Changes to a minibinder against a MarR family transcriptional regulator

The target is a MarR family DNA-binding transcriptional regulator from Pseudomonadota.

Target sequence: MTSPTITPDEWAAWRGFRRMAEITSGRIVHDITRSTGLSSADFVVLMELSKAKDRCRRQRELLDYLEWDKTRLSHQLTRMAGRGLIERDTDSDNVVVIRMTAEGRTQLGAARPVHVASVRRNFLDHLSADDLAALQQITDKLHAALQDAEN

Starting binder sequence: SNYGITDEGVKDPDAVREAFRQYLKSQGAPVDEDGVEQFFEFFKIVKRGRGVLSVKELEKVMEEFFSAYLELKKFFGLQ

Computed backbone of the complex, before any changes:
């Protein structure tokens, strides 16, 4: 019943999932960075801002959503501000607010087709509709189980 | 369709931007200047990588950009 032993098939499934996540993510990041000059962190911050009303979020909201270390986010935002991709400001409550600039919008918009093409080439084009459906079921199952563990 | 541009005009940044405005009109899409600048930045990426020497090649770049935009808007709700 409860055995600490992982079977050969279980090891193969876990190692395959982990290795392929690493390989595909690395290739996608490389494609984006090589073509656009945006780092993975640049891209993630810009994407989160693009989802917000007026492309603006309080810094604390970014921390919560990204689940980054505060120092990491602060350094990243400083770098991005220095490159004109975002601006820091304060709202009416004197709270730090991060806003995407026109240049940030231009760079993200140009990166979108690169990202789509990379995801297709390095992942989606190799999978059938049945494969994608199975993957969605697996990720939903794991996501639900891990949310319960967090709560 | 030539979108108001010639093969020689593909080297002119303003002509390329205007071609994309005409492309958007041909697709029944609104002409948004933020989108035009996003397209032009993508065009420079493509030009550097694989070259764009003709109106026919430019049309493929415009199709690629517009298609990606529609996919992202459809699946992610992005504006």
């Amino acid at each position: 019943m409860t055995s600490p032993t992982i079977t050969p098939d279980e090891w193969a499934a876990w190692r395959g999932f982990r290795r392929m996540a690493e390989i595909t993510s690395g290739r996608i990041v490389h494609d984006i960075t090589r073509s656009t000059g945006l780092s993975s962190a640049d891209f993630v911050v810009l994407m989160e801002l693009s989802k917000a009303k007026d492309r603006c979020r309080r810094q604390r909201e970014l921390l919560d959503y990204l689940e980054w270390d505060k120092t990491r986010l602060s350094h990243q935002l400083t770098r991005m501000a220095g490159r004109g991709l975002i601006e820091r400001d304060t709202d009416s409550d004197n709270v730090v607010v991060i806003r995407m600039t026109a240049e940030g919008r231009t760079q993200l918009g140009a990166a979108r087709p690169v990202h789509v093409a990379s995801v297709r080439r390095n992942f989606l084009d190799h999978l059938s509709a049945d494969d994608l459906a199975a993957l969605q079921q697996i990720t939903d199952k794991l996501h639900a189980a891990l949310q319960d563990a967090e709560n | 369709s030539n979108y108001g541009i010639t093969d020689e005009g593909v080297k002119d940044p303003d002509a390329v931007r205007e071609a994309f405005r005409q492309y958007l009109k041909s697709q029944g899409a609104p002409v948004d200047e933020d989108g035009v600048e996003q397209f032009f930045e993508f065009f420079k990426i493509v030009k550097r990588g694989r070259g764009v020497l003709s109106v026919k090649e430019l049309e493929k770049v415009m199709e690629e950009f517009f298609s990606a935009y529609l996919e992202l808007k459809k699946f992610f709700g992005l504006q």

All structures and binding effects here come from computation, not from measurement.

1. The binder bearing I45L and F65S is predicted to hold the target far worse than the starting design, which stays the running best. In that design, binder Ile45 on helix 3 rests against target Ser35 and Thr36, and binder Phe65 on helix 4 covers target Pro113. The candidate has no reliable bound structure. Losing an aromatic ring against proline is a plausible cause, but the two changes cannot be separated.

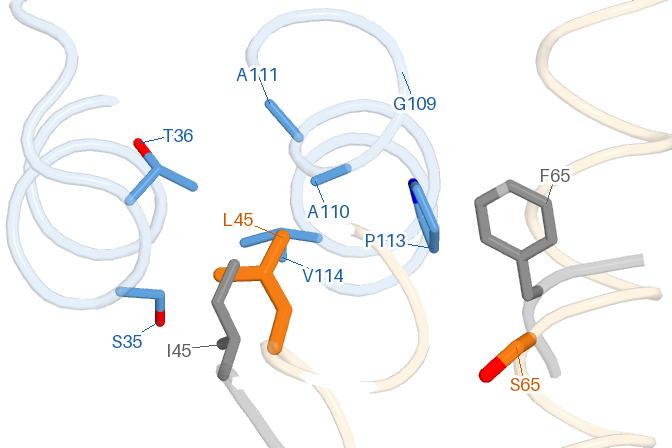
I45L and F65S laid onto the earlier design's pose, with old side chains gray, new ones orange and target residues, including Ser35, Thr36 and Pro113, blue. Dashes in these pictures mark polar contacts in a single prediction; only those that persist from model to model count as bonds in the text.

2. Computed for A68V: much weaker binding to the target. Binder Ala68, on helix 4, sets its methyl group against target Pro113 and Val116. With valine the binder cannot be placed with confidence, which suggests that a branched side chain fits this close approach poorly.

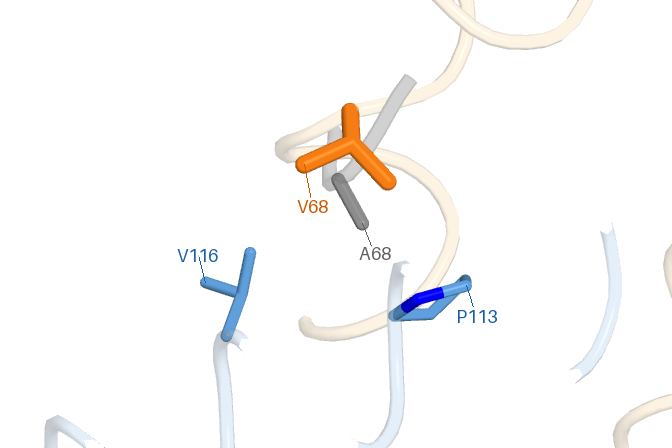
A68V beside target Pro113 and Val116.

3. For the candidate with F65V and E71W, the predicted verdict is a severely impaired binder. It gives up both the ring on target Pro113 and the salt bridge from binder Glu71 to target Arg120. No dependable complex emerges, and either change could be responsible.

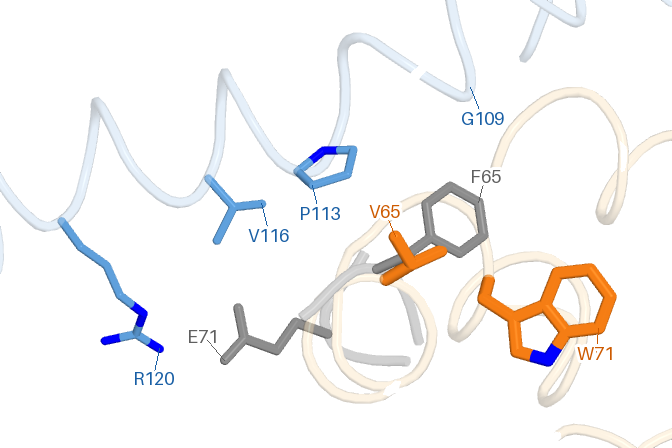
F65V and E71W laid onto the earlier design's pose, near target Pro113, Val116 and Arg120.

4. The binder bearing A68G is expected to stick far less well than the running best. Glycine removes the methyl that meets target Pro113 and Val116, and it tends to loosen a helix. The binding geometry becomes uncertain. Since valine also fares badly, alanine appears close to the size this spot accepts.

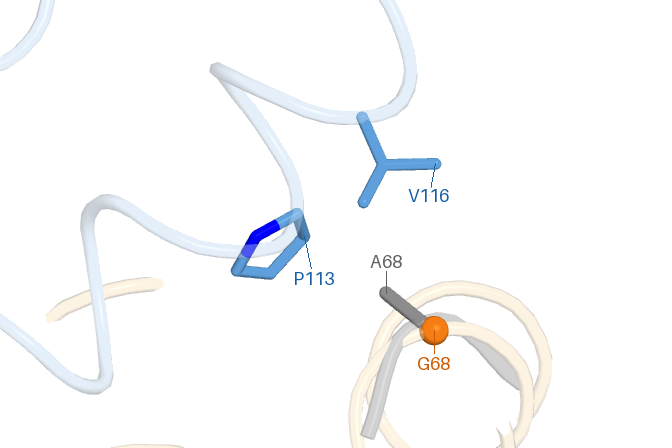
A68G laid onto the earlier design's pose, beside target Pro113 and Val116.

5. Computed for L72Y: much tighter binding. Binder Leu72, on helix 4, touches target Arg112 and Val116. Tyrosine keeps both, reaches target Met47 and His115, and hydrogen-bonds to the histidine. The gain probably comes from a longer, flatter side chain that covers more surface and finds a partner for its hydroxyl. L72Y is carried forward.

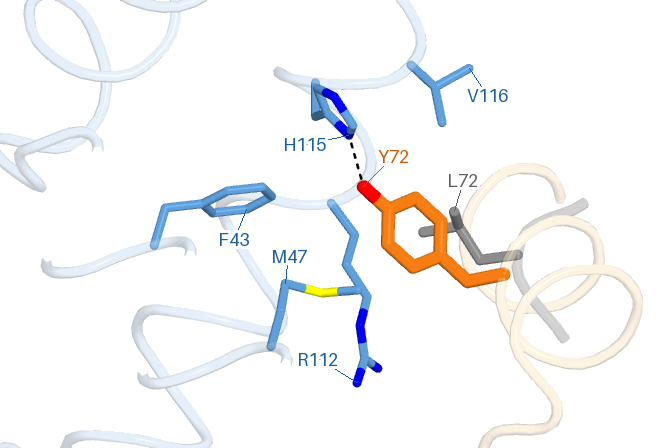
L72Y among target Phe43, Met47, Arg112, His115 and Val116.

6. For F65I, the predicted verdict is a greatly impaired binder. Even with binder Tyr72 present, replacing the ring on target Pro113 leaves no trustworthy placement. Isoleucine is also hydrophobic, so the broad, flat face of phenylalanine seems to matter beyond its greasiness.

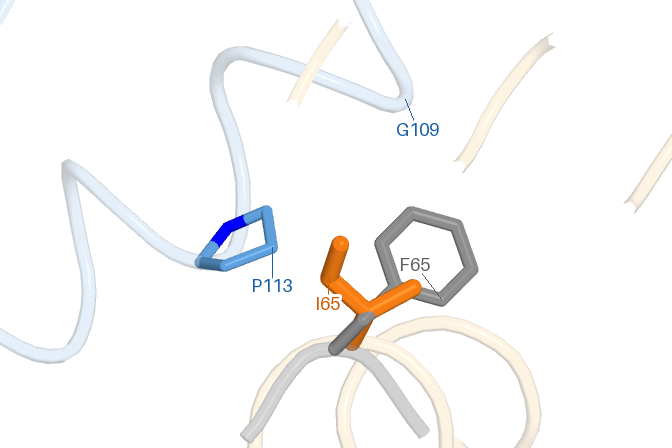
F65I beside target Gly109 and Pro113.

7. The binder bearing I45Y is modelled as binding far worse than the running best. Binder Ile45 lies against target Ser35 and Thr36. Tyrosine keeps Thr36, trades Ser35 for target Ala110, and hydrogen-bonds to target Gln107 and the backbone of target Gly37. These contacts do not explain the loss, though fitting a bulky ring or stripping water from polar groups may cost more than the bonds return.

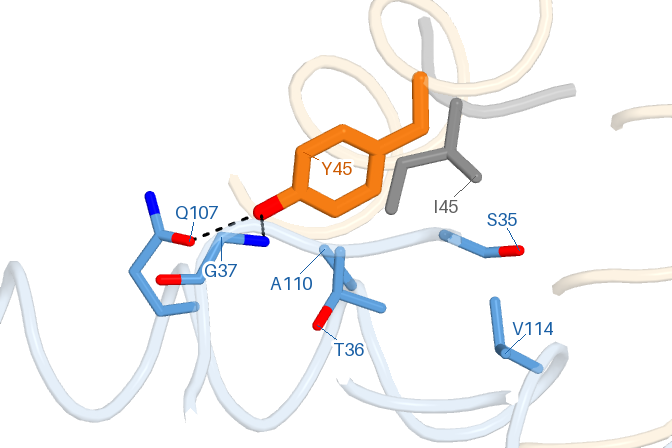
I45Y with target Ser35, Thr36, Gly37, Gln107 and Ala110.

8. Computed for G35L with G49E: tighter binding. Neither of these glycines in binder helix 3 has a lasting target contact, nor does the new Leu35. Binder Glu49 hydrogen-bonds to target Ser35, and binder Gln38 gains a hydrogen bond to target Arg112. The new bonds may help, and replacing glycines may steady the helix, but neither change can claim the credit alone. Both join L72Y in the running best.

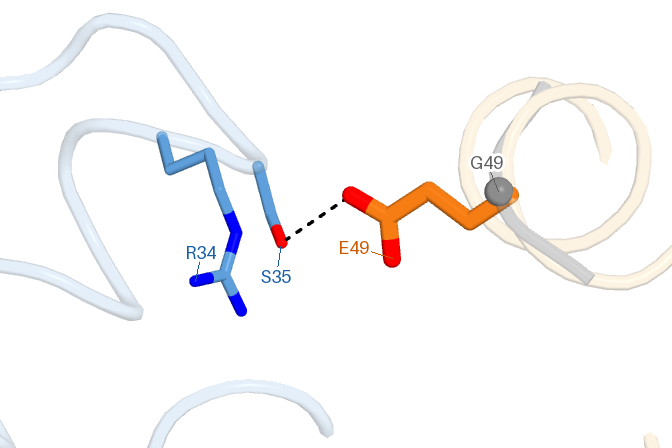
G49E beside target Arg34 and Ser35.

9. For E49D with L78F, the predicted verdict is a roughly equivalent binder, and neither change is kept. The shorter binder Asp49 only grazes target Ser35 and loses the hydrogen bond. In a binder loop, Phe78 keeps leucine's contact with target Ser50 and adds target Arg112, which no longer bonds to binder Gln38. The gains and losses may cancel, or may all be small.

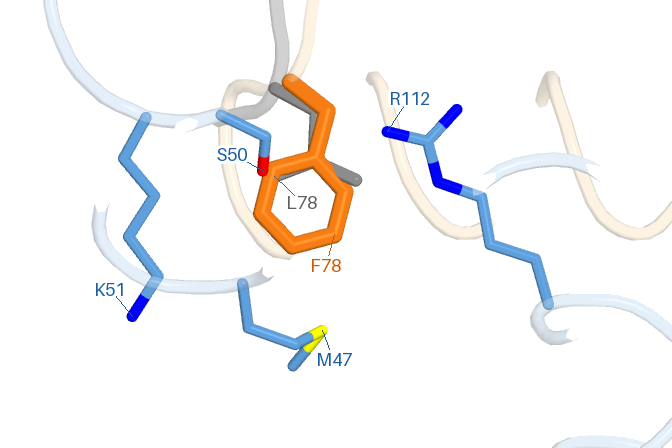
L78F near target Met47, Ser50, Lys51 and Arg112.

10. The binder bearing Q38T and L78V is predicted to grip the target far worse than the running best. Binder Gln38, on helix 3, lies along target Arg105, Thr106 and Gly109 and bonds to target Arg112. Threonine reaches neither arginine, and binder Glu41 loses its hydrogen bond to target Gln107. Binder Val78 still meets target Ser50, so the contacts point toward Q38T, although this pair alone cannot settle it.

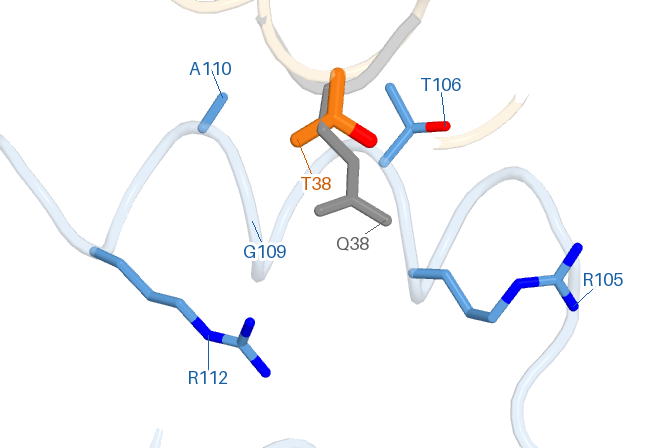
Q38T with target Arg105, Thr106, Gly109 and Arg112.

11. Computed for E37Q with E41Y: weaker binding. On binder helix 3, Gln37 sits more fully against target Thr106 than glutamate does. Binder Tyr41 keeps contact with target Thr106 and Ala110 but leans on target Gln107 instead of hydrogen-bonding to it. The lost bond, the added bulk or the removal of two negative charges could outweigh the extra packing.

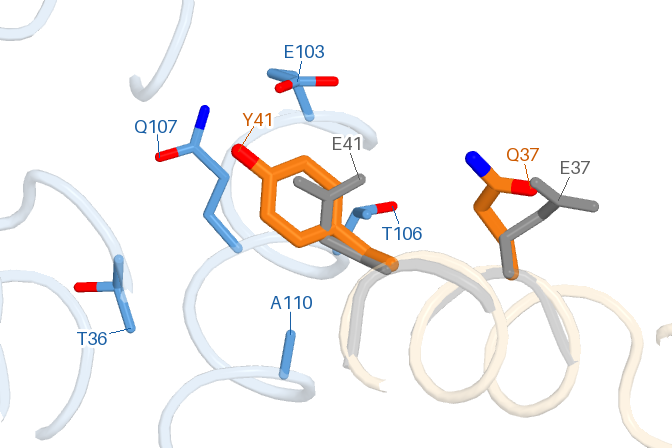
E37Q and E41Y near target Thr106, Gln107 and Ala110.

12. For E41N with E64V, the predicted verdict is an impaired binder. Binder Asn41 stays against target Thr106 and Ala110 without the bond to target Gln107. On helix 4, binder Glu64 skims target Pro113 and Ala117, and valine skims only the proline. The bond from binder Gln38 to target Arg112 also goes. No single cause stands out.

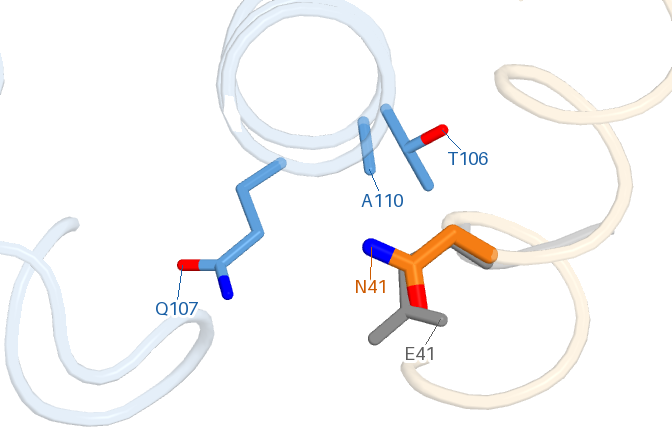
E41N beside target Thr106, Gln107 and Ala110.

13. The binder bearing E41A and K74E is expected to stick about as well as the running best, which is retained. Binder Ala41 only brushes target Thr106 and Ala110, and binder position 74, on helix 4, has no persistent contact either way. The hydrogen bonds to target Gln107 and Arg112 both disappear. Unless K74E compensates, they are dispensable, which makes them a poor explanation for candidates 11 and 12.

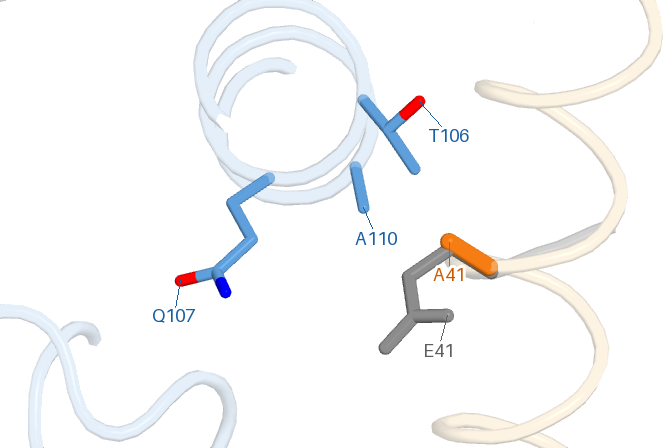
E41A beside target Thr106, Gln107 and Ala110.

14. Computed for A68W with Q79W: much weaker binding. Binder Trp68 touches target Arg112, Pro113 and Val116, as alanine does in the running best. However, binder Tyr72 loses target Met47 and its bond to target His115, perhaps displaced by the large ring one turn away. In the binder's terminal loop, Trp79 gives up glutamine's contacts with target Lys53 and Arg55, including a backbone hydrogen bond to the latter. Either disruption could be costly.

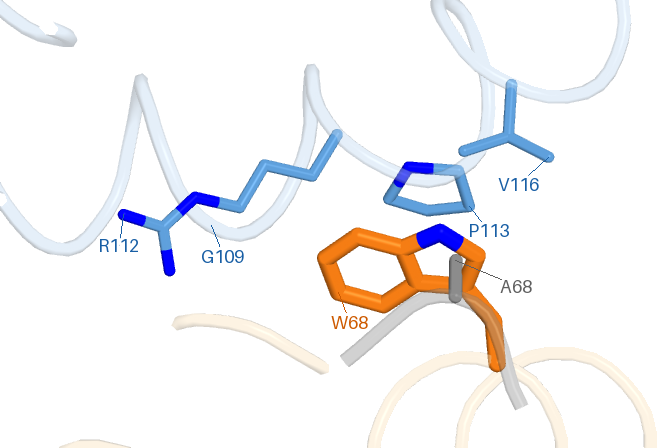
A68W with target Gly109, Arg112, Pro113 and Val116.

15. For F65K, the predicted verdict is a severely impaired binder. A flexible, charged chain replaces the ring on target Pro113, and no convincing bound arrangement remains. As with isoleucine, the likely problem is the missing aromatic face.

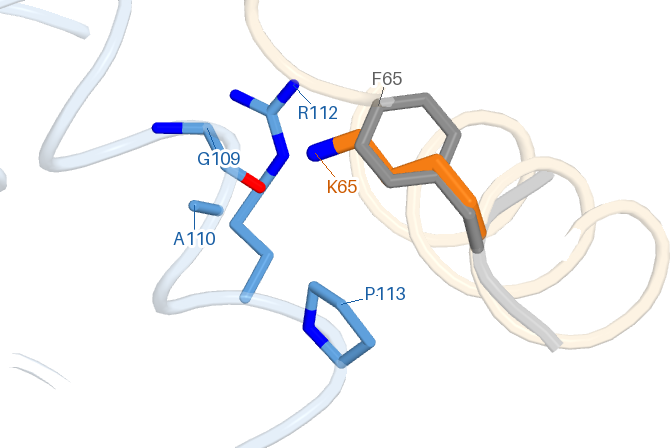
F65K laid onto the earlier design's pose, near target Gly109, Ala110, Arg112 and Pro113.

16. The binder bearing A68I and Y72Q is modelled as holding the target worse than the running best. Binder Ile68 keeps alanine's partners. Binder Gln72 touches and hydrogen-bonds to target Arg112 but abandons target Met47, His115 and Val116. Binder Glu71 also loses its salt bridge, and binder Phe76 its contact with target Met47. A larger residue can evidently dock at binder position 68 in this setting, but its cost cannot be separated from that of losing tyrosine.

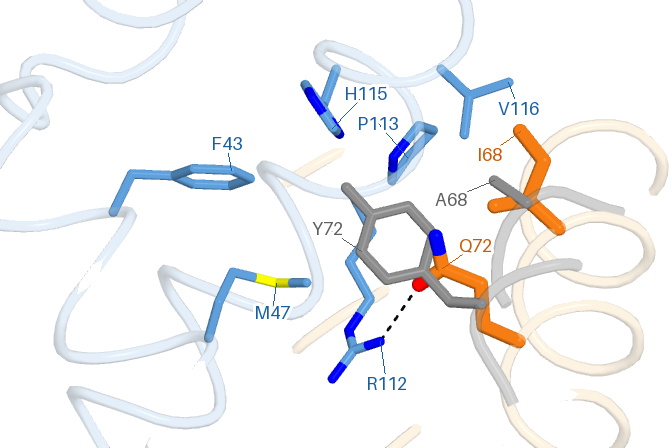
A68I and Y72Q among target Met47, Arg112, Pro113, His115 and Val116.

17. Computed for E71V: essentially unaltered binding, and the change is not kept. Binder Val71 forfeits the salt bridge to target Arg120 and makes only glancing contact with target Val116. Binder Gln38 loses its bond to target Arg112, and binder Phe76 leaves target Met47. The salt bridge seems to add little, which shifts suspicion in candidate 3 toward F65V, though tryptophan may carry its own penalty.

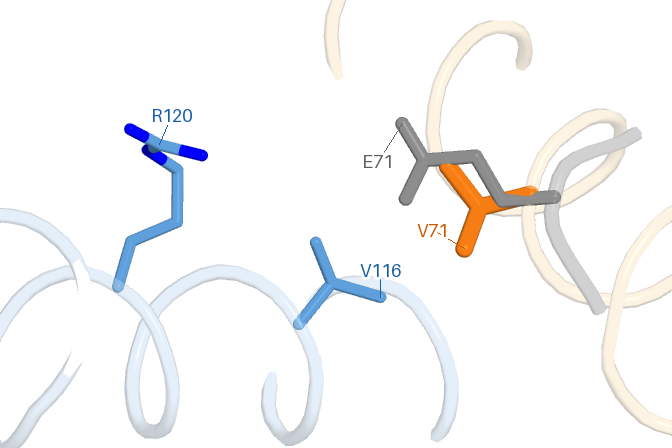
E71V beside target Val116 and Arg120.

18. For L78V, the predicted verdict is a roughly equivalent binder, and the running best stands. Binder Val78 keeps target Ser50 and adds target Arg112, while binder Gln38 loses its bond to that arginine. Because L78V is tolerated alone, Q38T is the likely source of the large drop in candidate 10. Glutamine's reach along the target helix to Arg105 may matter more than its hydrogen bond.

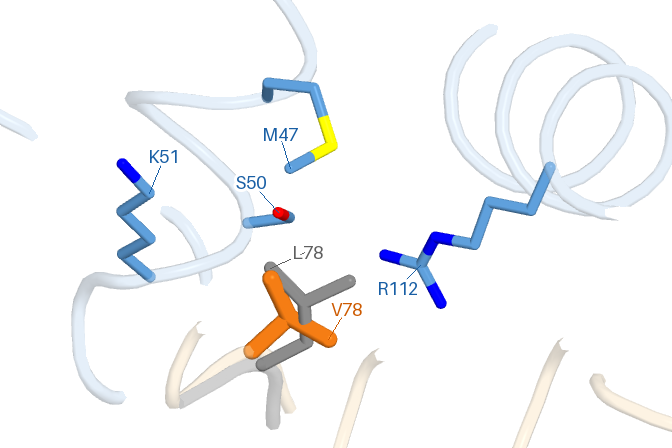
L78V near target Met47, Ser50, Lys51 and Arg112.

The best design overall is candidate 8, which carries G35L, G49E and L72Y. It is predicted to bind far better than the starting design, and its interface is modelled with confidence.

Final binder sequence: SNYGITDEGVKDPDAVREAFRQYLKSQGAPVDEDLVEQFFEFFKIVKRERGVLSVKELEKVMEEFFSAYLEYKKFFGLQ

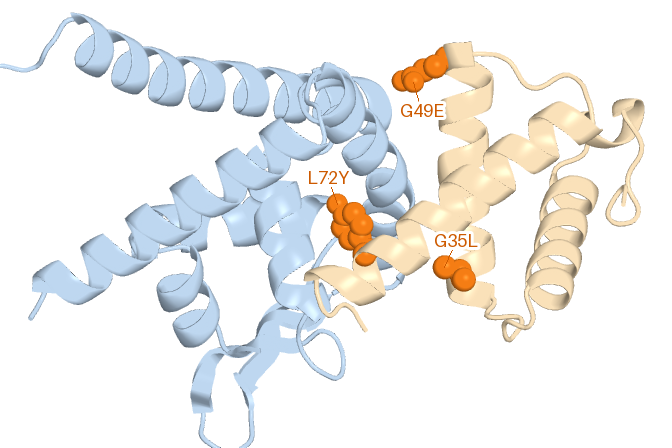
The final complex, with the target pale blue, the binder pale orange and the side chains from G35L, G49E and L72Y as orange spheres.

The predictions favor a binder whose helices 3 and 4 fit closely along the target helix running from Arg105 to Arg120. On binder helix 4, they call for phenylalanine at 65 over target Pro113, a small alanine at 68 against target Pro113 and Val116, and tyrosine at 72 reaching target Met47 and His115. On binder helix 3, they favor a long, polar glutamine at 38, an aliphatic isoleucine at 45, and Leu35 with Glu49 over the two glycines. Binder Phe42 covers target Ala110, Pro113 and Val114, and binder Asp34 pairs with target Arg105, but the importance of these two is untested.

Binder positions 71 and 78 look tolerant, and position 41 accepts alanine, at least alongside K74E. The predictions argue against removing the ring at binder position 65, resizing 68, shortening 38 or placing tyrosine at 45. They suggest preserving the fit around target Pro113 first, since several hydrogen bonds and the salt bridge to target Arg120 can be lost with little computed effect.